The starting design was an antibody Fv modelled against a (2Fe-2S) ferredoxin domain-containing protein from Pseudomonadota. All structures and binding effects were computed, not measured.

Target: MKGGATTIYVCMNTDCKSRGAQSVIDALQAHLEKSGKTEFKVEPYICFSACNSGPNVVVTDQRCWLSGVQPSDAKNIVRYLQGGPPVERLQGKNDPDLEEMIFSLIDAGLISD

Starting design: VH: QVQLVQSGAEVKKPGSSVKVSCKASGGTSEPIVISWVRQAPGQGLEWMGWIVISSGTTNYAQKFQGRVIITADESSNTAYMELNSLKSEDTAVYYCAKILYERSLYTSGPYWLGFDIWGQGTMVTVSS VL: DIVLTQTPLSLPVSLGDQASISCRSSQSLEDFEGDNYLHWYLQKPGQSPKLLIYKGSDRYSGVPDRFSGSGSGTDFTLKISRVEAEDLGVYFCSQNYDPLKYTFGAGTKLELK

Predicted structure:
């Protein structure tokens, strides 16, 4: 596994959602820095194809897809990723077949550095 | 460098199925995404779906959802498109094509673009 | 689906003419970074389509510089500065603004007068 850190992907593809997506990225990064969590990193991702319910946050290591994410969700998201309680407001918003297609596409690593 | 070679022409009866192959060769180690596009005689182009050969991940155009099955065999670097319940309006040339993608400087995902390499096409004729 | 409307549908020319083909999209094809997901193909009689231009204006490898693409958002133009015999055929525009979902224009036939 490259880097050893779990990547938290944030969708940047829709014009109106992209500006909200940056605020979500910033909030996640600030929380991870403040809490000293080095097992996670946050990266923008160019497209998830079905982003009508964005901002979307995807963690492929855990097959996790969160929709309608706001900056205020950052603490609860990180807690959930560490085995804490589900963030139910943000979960279950997409067709599971679509979610698995996107997870598999990201896992394929079509461009890697 | 990538070349796509398709299986030969087919004549089919209504209600049957057809399976067209597309073998990729001459490429690098980068993953290949194959799209299927058809063209009825004298008509325009119609996207059907795509597959990532290495993972088998697929996506289908809504019009073809439920009728088309796209698969791949990674060991032979070959993609397949199967179209079921054929009708006369399915008479067309079926192309496979490679999706062009580039690195994004701003995001982790690729920049998905057009179809840069095309197979020679496979004529499928549906007649009674 | 995003609809692409090409004009004209038929364009008679003499060799050496300048040719101009229009593609209009029902929605903007420009992302938040200013890139346009509009591509141009040439299909010669009896042949597969070949990519000419991608991202509205970028010339694909091996395409002569007499081909140029311009425009943004909803309005795009392909120009051929001096038509040669090998340029005759049908030109298609295509888009994938929602990445990995594709549509095509109906085509413009470039033919001798």
């Amino acid at each position: 596994m490259k880097g050893g850190a779990t990547t938290i992907y944030v969708c940047m593809n829709t014009d109106c959602k992209s500006r909200g997506a940056q605020s979500v990225i910033d909030a996640l990064q600030a929380h991870l820095e403040k809490s000293g969590k080095t097992e996670f990193k946050v990266e923008p991702y160019i497209c998830f194809s079905a982003c009508n319910s964005g901002p979307n946050v995807v963690v492929t290591d855990q097959r996790c897809w969160l929709s309608g994410v706001q900056p205020s969700d950052a603490k609860n998201i990180v807690r959930y990723l560490q085995g804490g309680p589900p963030v139910e407001r943000l979960q279950g918003k997409n067709d599971p077949d679509l979610e698995e297609m996107i997870f598999s596409l990201i896992d394929a690593g079509l461009i890697s550095d | 460098q990538v070349q796509l070679v398709q299986s030969g022409a087919e004549v089919k009866k209504p209600g049957s199925s057809v399976k067209v192959s597309c073998k990729a060769s001459g490429g690098t180690s980068e993953p290949i995404v194959i799209s299927w596009v058809r063209q009825a005689p004298g008509q325009g182009l119609e996207w059907m779906g795509w597959i990532v050969i290495s993972s088998g991940t697929t996506n289908y155009a809504q019009k073809f959802q439920g009728r088309v099955i796209i698969t791949a065999d990674e060991s032979s670097n070959t993609a397949y498109m199967e179209l079921n319940s054929l009708k006369s309006e399915d008479t067309a040339v079926y192309y496979c094509a490679k999706i062009l993608y580039e690195r994004s400087l701003y995001t982790s995902g690729p920049y998905w673009l057009g179809f840069d390499i095309w197979g020679q096409g496979t004529m499928v004729t549906v007649s009674s | 689906d995003i609809v692409l409307t090409q004009t004209p549908l038929s364009l008679p020319v003499s060799l050496g003419d300048q040719a101009s083909i229009s593609c209009r999209s029902s929605q903007s094809l420009e992302d938040f970074e200013g890139d346009n997901y509009l591509h141009w193909y040439l299909q010669k009689p009896g042949q597969s389509p070949k990519l000419l231009i991608y991202k509205g204006s970028d010339r694909y490898s091996g395409v002569p510089d007499r081909f140029s693409g311009s425009g943004s958002g909803t309005d795009f133009t392909l120009k051929i500065s001096r038509v040669e015999a090998e340029d005759l055929g049908v030109y298609f525009c295509s888009q994938n603004y929602d990445p990995l979902k594709y549509t095509f224009g109906a085509g413009t036939k470039l033919e001798l007068k």

H: and L: mark heavy- and light-chain residues, numbered sequentially along each chain; unprefixed residues belong to the target. CDR-H3 lay across Pro44–Ile46 and the hydrophobic pair Leu110 and Ile111. CDR-H2 covered the helix bearing Met101 and Leu105, while the light chain touched Met12 and Ser49. Each mutant was built on and compared with the best design so far, called the template.

## Mutant 1

For H:Pro31Arg with H:Arg103Asn, the predicted result was a large loss of binding. H:Pro31 had rested on Leu110, and H:Arg103 on Ile111 and Asp113. Placing a charge beside leucine or shortening the arginine may have hurt, but no reliable pose emerged.

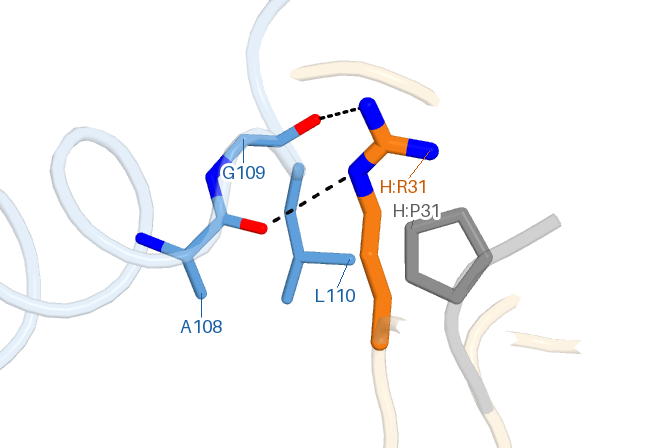
H:Pro31Arg near Ala108, Gly109 and Leu110, with the old side chain gray, the new orange and target residues blue. Each close-up shows one of several predicted models, with close polar atoms joined by dashes; a bond that most other predictions lack is treated as absent in the text.

## Mutant 2

Carrying H:Pro31Val and L:Tyr97Asp, the Fv was predicted to bind less readily. The replaced residues had contacted Leu110 and grazed Asn13, respectively. Valine preserved nonpolar character, but an uncertain pose left the loss unexplained.

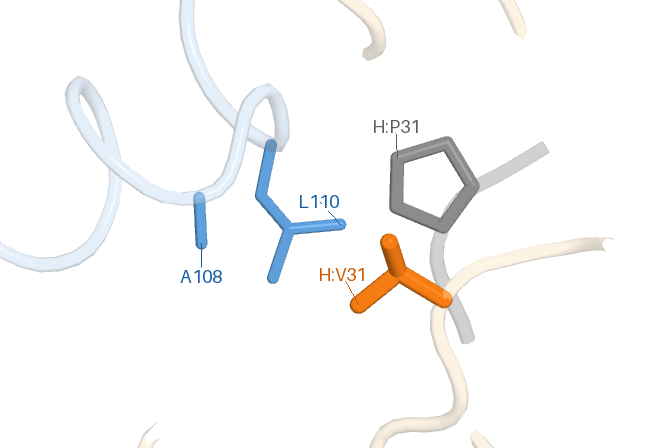
H:Pro31Val near Ala108 and Leu110.

## Mutant 3

Compared with the template, H:Gly109Met showed about the same predicted affinity and was not kept. Glycine had skimmed Tyr45 and Ile46; methionine lay against Tyr45 and Ile111. New hydrogen bonds formed elsewhere, but H:Thr107 left Tyr45 and Ile46, and H:Ser108 lost its backbone bond to Pro44, suggesting an even trade.

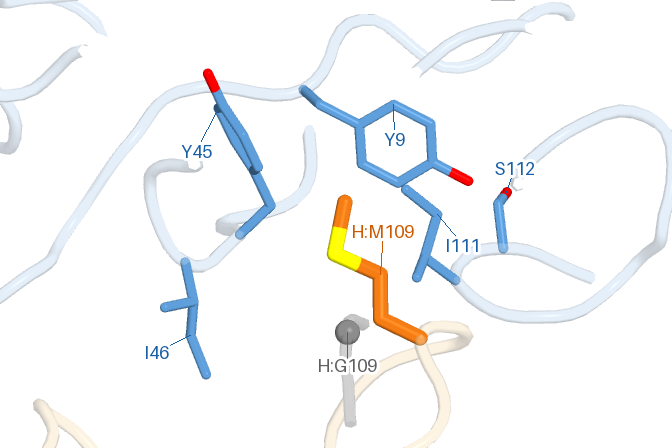
H:Gly109Met near Tyr45, Ile46 and Ile111.

## Mutant 4

Were the template to take on H:Gly109Leu and L:Asp98Thr, binding would be expected to weaken. The glycine had bordered Tyr45 and Ile46, and the aspartate had touched Ser49. The mutant could not be placed reliably, although methionine's tolerance at H:109 argued against bulk alone as the cause.

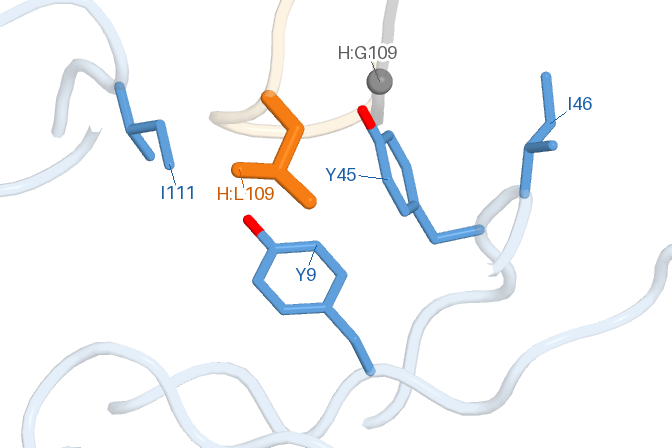
H:Gly109Leu near Tyr9, Tyr45, Ile46 and Ile111.

## Mutant 5

For H:Trp50Arg with H:Tyr106Trp, computed binding fell sharply. H:Trp50 had covered Met101 and Leu105, whereas H:Tyr106 had only brushed Pro44. Arginine plausibly suited the nonpolar helix face poorly, though the pose was unresolved and neither substitution was isolated.

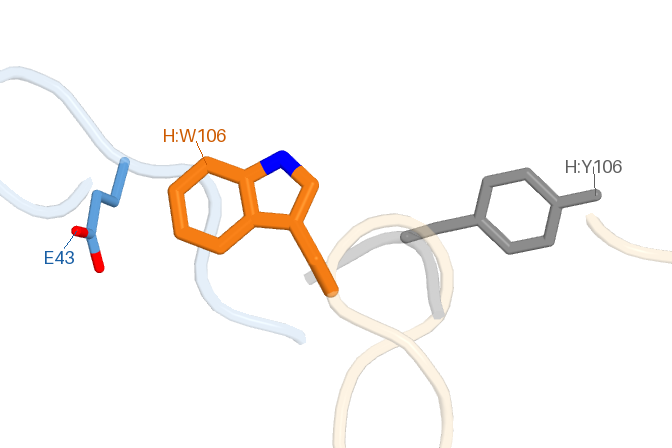
H:Tyr106Trp near Glu43, with the mutant laid onto the template's pose.

## Mutant 6

With L:Asp31Lys and L:Asp98Gln, the Fv was predicted to bind far less readily. L:Asp31 had lacked a stable partner, while L:Asp98 had met Ser49. The shift toward positive charge may have mattered, but no dependable pose showed how.

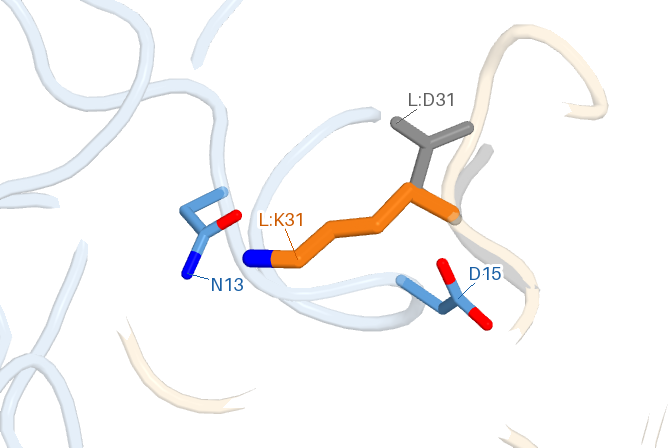
L:Asp31Lys near Asn13 and Asp15, with the mutant laid onto the template's pose.

## Mutant 7

Relative to the template, L:Tyr37Arg showed a large gain in predicted affinity and was carried forward. Both side chains merely grazed Ile46, so local contacts did not explain the gain. Elsewhere, H:Thr57 and L:Leu100 reached Leu105, while H:Trp50 left Met101 and H:Arg103 left Asp113, suggesting an indirect change in fit.

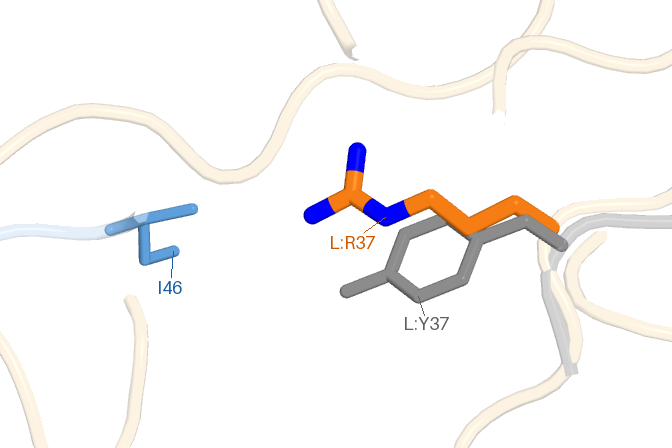
L:Tyr37Arg beside Ile46.

## Mutant 8

Adding H:Arg103Lys and H:Gly109Ala would be expected to weaken binding greatly. Arginine had contacted Ile111 and hydrogen-bonded to the Ser112 backbone; lysine only skimmed the target's Gly109. Alanine, like glycine, made marginal contact. H:Tyr101 also left Ile111, so a looser hold on this loop may have contributed.

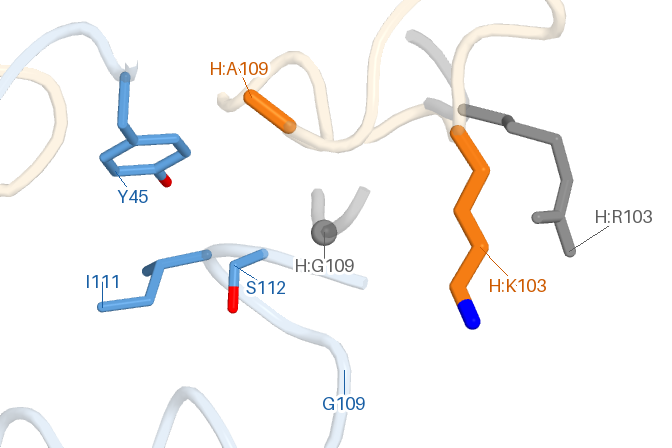
H:Arg103Lys and H:Gly109Ala near Tyr45, Gly109, Ile111 and Ser112, with the template laid onto the new pose.

## Mutant 9

For H:Pro110Phe, the computed result was a large loss of binding. Proline had rested on Leu110 and Ile111, whereas phenylalanine met Gly109 and Leu110. H:Tyr101 and H:Arg103 also lost Ile111, and the hydrogen bond to Ser112 disappeared. In this setting, the larger ring apparently displaced CDR-H3 from Ile111.

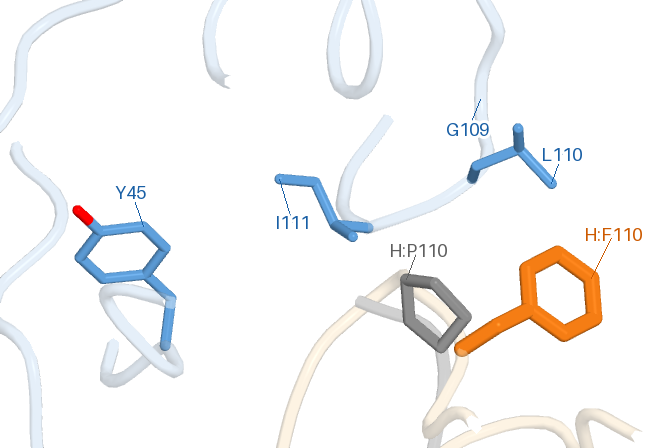
H:Pro110Phe near Tyr45, Gly109, Leu110 and Ile111.

## Mutant 10

Bearing H:Ser55Val and H:Ser104Tyr, the Fv was predicted to bind less readily. H:55 exchanged a faint contact with Ala108 for one with Ser104, and H:104 lost its light touch on Ile46. H:Tyr101 and H:Arg103 again released Ile111, suggesting an indirect cost.

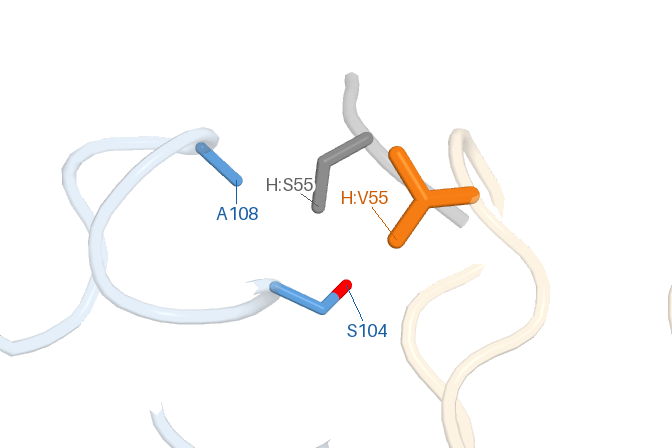
H:Ser55Val near the target's Ser104 and Ala108.

## Mutant 11

Against the template, H:Tyr101Trp with L:Leu100Glu showed much lower predicted affinity. Tyrosine had contacted Leu110 and Ile111, and leucine Met101 and Leu105. Burying a carboxylate against that helix would probably be costly, but the pose was uncertain and the bulkier tryptophan could also have contributed.

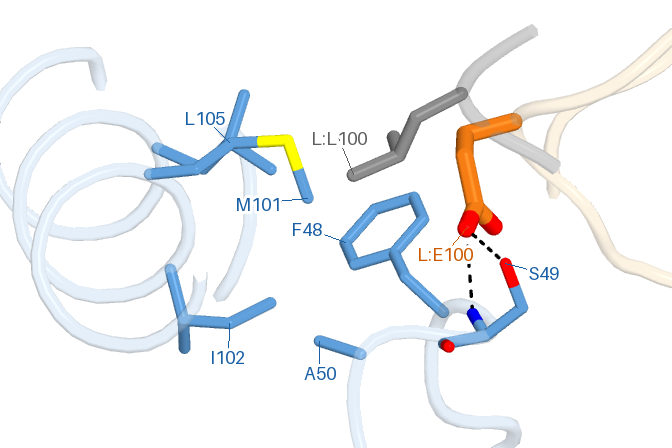
L:Leu100Glu near Ser49, Met101, Ile102 and Leu105.

## Mutant 12

Were the template to acquire H:Pro110Phe and L:Leu100Phe, binding would be expected to improve; both were kept. L:Phe100 retained leucine's partners, Met101 and Leu105, and added Tyr45, Ile102 and Ile111. H:Phe110 lay along Ile111–Asp113, where proline had covered Leu110 and Ile111, and its backbone hydrogen-bonded to Tyr45 and Ile111. H:Arg103 gained a salt bridge to Asp113.

Because H:Pro110Phe alone had fared badly on this template, L:Leu100Phe evidently made the difference, perhaps by filling a hydrophobic hollow and letting CDR-H3 settle differently.

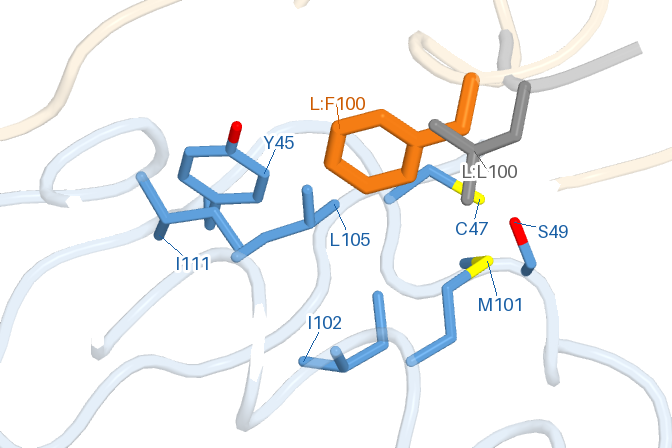
L:Leu100Phe among Tyr45, Met101, Ile102, Leu105 and Ile111.

## Mutant 13

For H:Phe110Tyr with L:Pro99Phe, modelled binding dropped steeply. H:Tyr110 contacted only Leu110, giving up Ile111–Asp113 and the backbone hydrogen bonds. L:Phe99 kept proline's contact with Ile46 but lost Cys47. Either the added hydroxyl or the replacement of a rigid proline could have disturbed the fit.

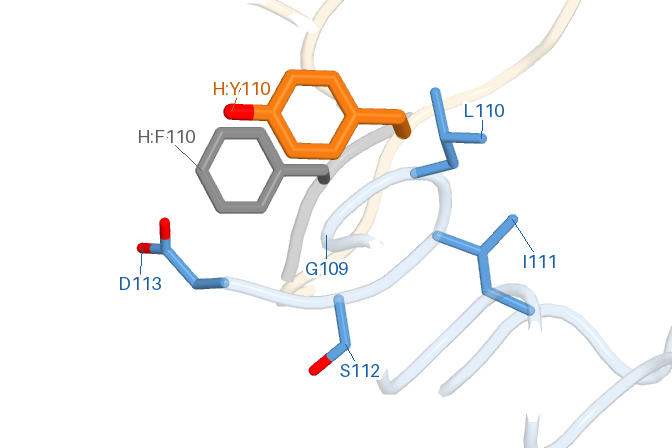
H:Phe110Tyr beside the target's Gly109–Asp113 stretch.

## Mutant 14

With L:Phe32Tyr and L:Arg37Ile, the Fv was predicted to bind less readily. Tyrosine retained Met12 and Pro44 but lost Tyr45 and Ile46, and isoleucine lacked arginine's glancing contact with Ile46. Poorer coverage of this nonpolar patch was a plausible cause.

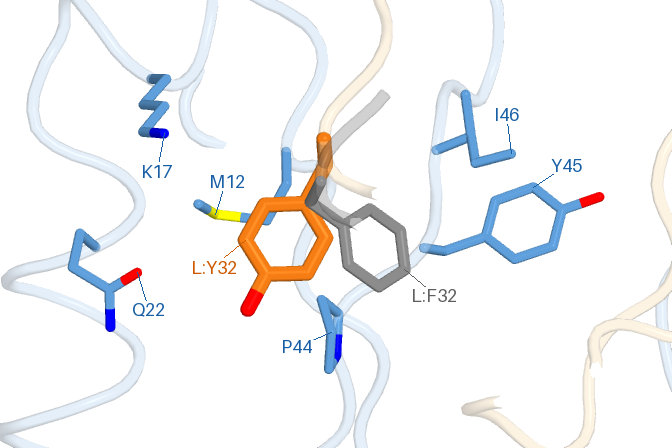
L:Phe32Tyr near Met12, Pro44, Tyr45 and Ile46.

## Mutant 15

Compared with the template, L:Asp98Asn showed a large loss of predicted affinity. Both residues hydrogen-bonded to Ser49, although H:Tyr111 lost Tyr45 in the mutant. The contacts hardly explained so large an effect; the similar shapes of the side chains suggested that the negative charge mattered.

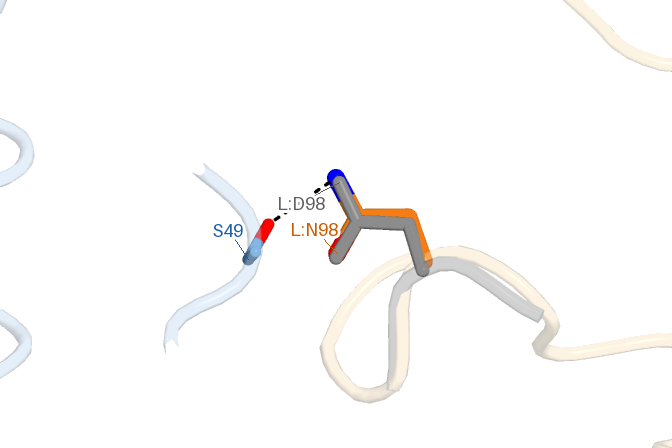
L:Asp98Asn beside Ser49, with the template laid onto the new pose.

## Mutant 16

Introducing L:Pro99Glu and L:Phe100Ile would be expected to weaken binding severely. Glutamate only brushed Ile46, where proline had engaged Ile46 and Cys47. Isoleucine kept just Met101 from phenylalanine's hydrophobic cluster, and H:Phe110 lost its backbone hydrogen bonds. Reduced nonpolar burial at either site probably contributed.

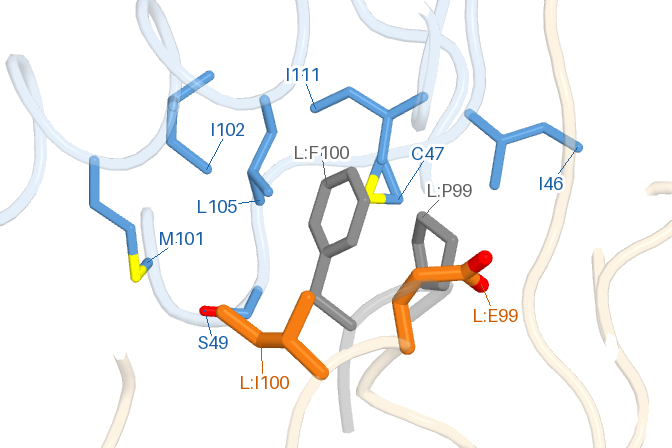
L:Pro99Glu and L:Phe100Ile near Ile46, Cys47, Met101 and Leu105.

## Mutant 17

For H:Gly109Ala with H:Trp112Met, the predicted result was a gain in binding, and both were kept. Glycine had made only faint contacts; alanine nestled against Tyr9 and Tyr45, its backbone hydrogen-bonding to Tyr9. Methionine merely grazed Leu105, surrendering tryptophan's hold on Leu105 and Leu110. H:Ser108 gained a hydrogen bond to Lys41, while H:Phe110 lost its bond to Tyr45. Alanine's snug fit may have helped, but neither substitution was isolated, and alanine had accompanied a loss in mutant 8.

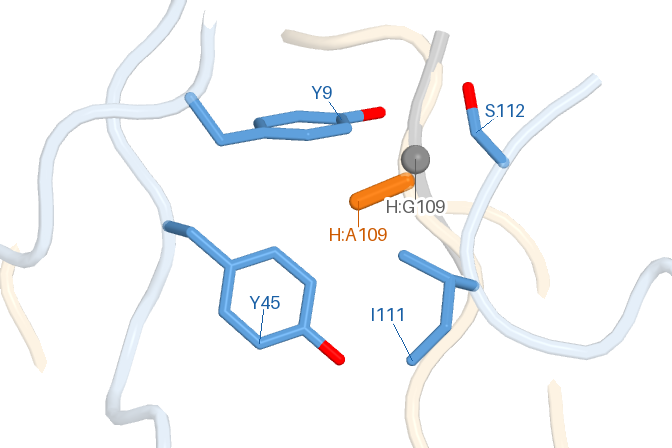
H:Gly109Ala near Tyr9, Tyr45, Ile111 and Ser112.

## Final design and target preferences

Mutant 17 was the best design, with far better predicted binding than the start and a confidently modelled interface. It carried H:Gly109Ala, H:Pro110Phe, H:Trp112Met, L:Tyr37Arg and L:Leu100Phe.

Final design: VH: QVQLVQSGAEVKKPGSSVKVSCKASGGTSEPIVISWVRQAPGQGLEWMGWIVISSGTTNYAQKFQGRVIITADESSNTAYMELNSLKSEDTAVYYCAKILYERSLYTSAFYMLGFDIWGQGTMVTVSS VL: DIVLTQTPLSLPVSLGDQASISCRSSQSLEDFEGDNRLHWYLQKPGQSPKLLIYKGSDRYSGVPDRFSGSGSGTDFTLKISRVEAEDLGVYFCSQNYDPFKYTFGAGTKLELK

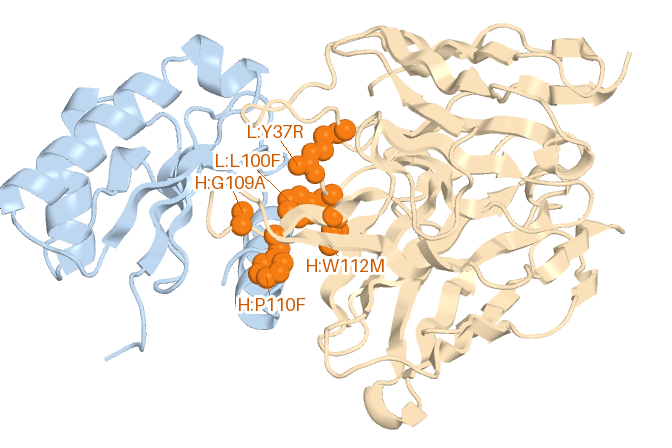
The final complex, with the target pale blue, the binder pale orange and side chains differing from the start as orange spheres.

The predictions favored a hydrophobic core: phenylalanine at L:100 bridging Tyr45, Ile111 and the Met101–Leu105 helix, H:Trp50 on that helix, and L:Phe32 and H:Tyr111 over Tyr45 and Ile46. Phenylalanine at H:110 was favored only alongside L:Phe100, and alanine at H:109 together with H:Met112. Around the core, they favored aspartate at L:98 by Ser49, arginine at H:103 by Asp113 and, for unclear reasons, arginine at L:37.

They disfavored neutralizing L:Asp98 and loosening CDR-H3 from Ile111. On the weaker evidence of paired substitutions, they also argued against placing charges at H:31, H:50, L:99 or L:100, which faced nonpolar target surfaces.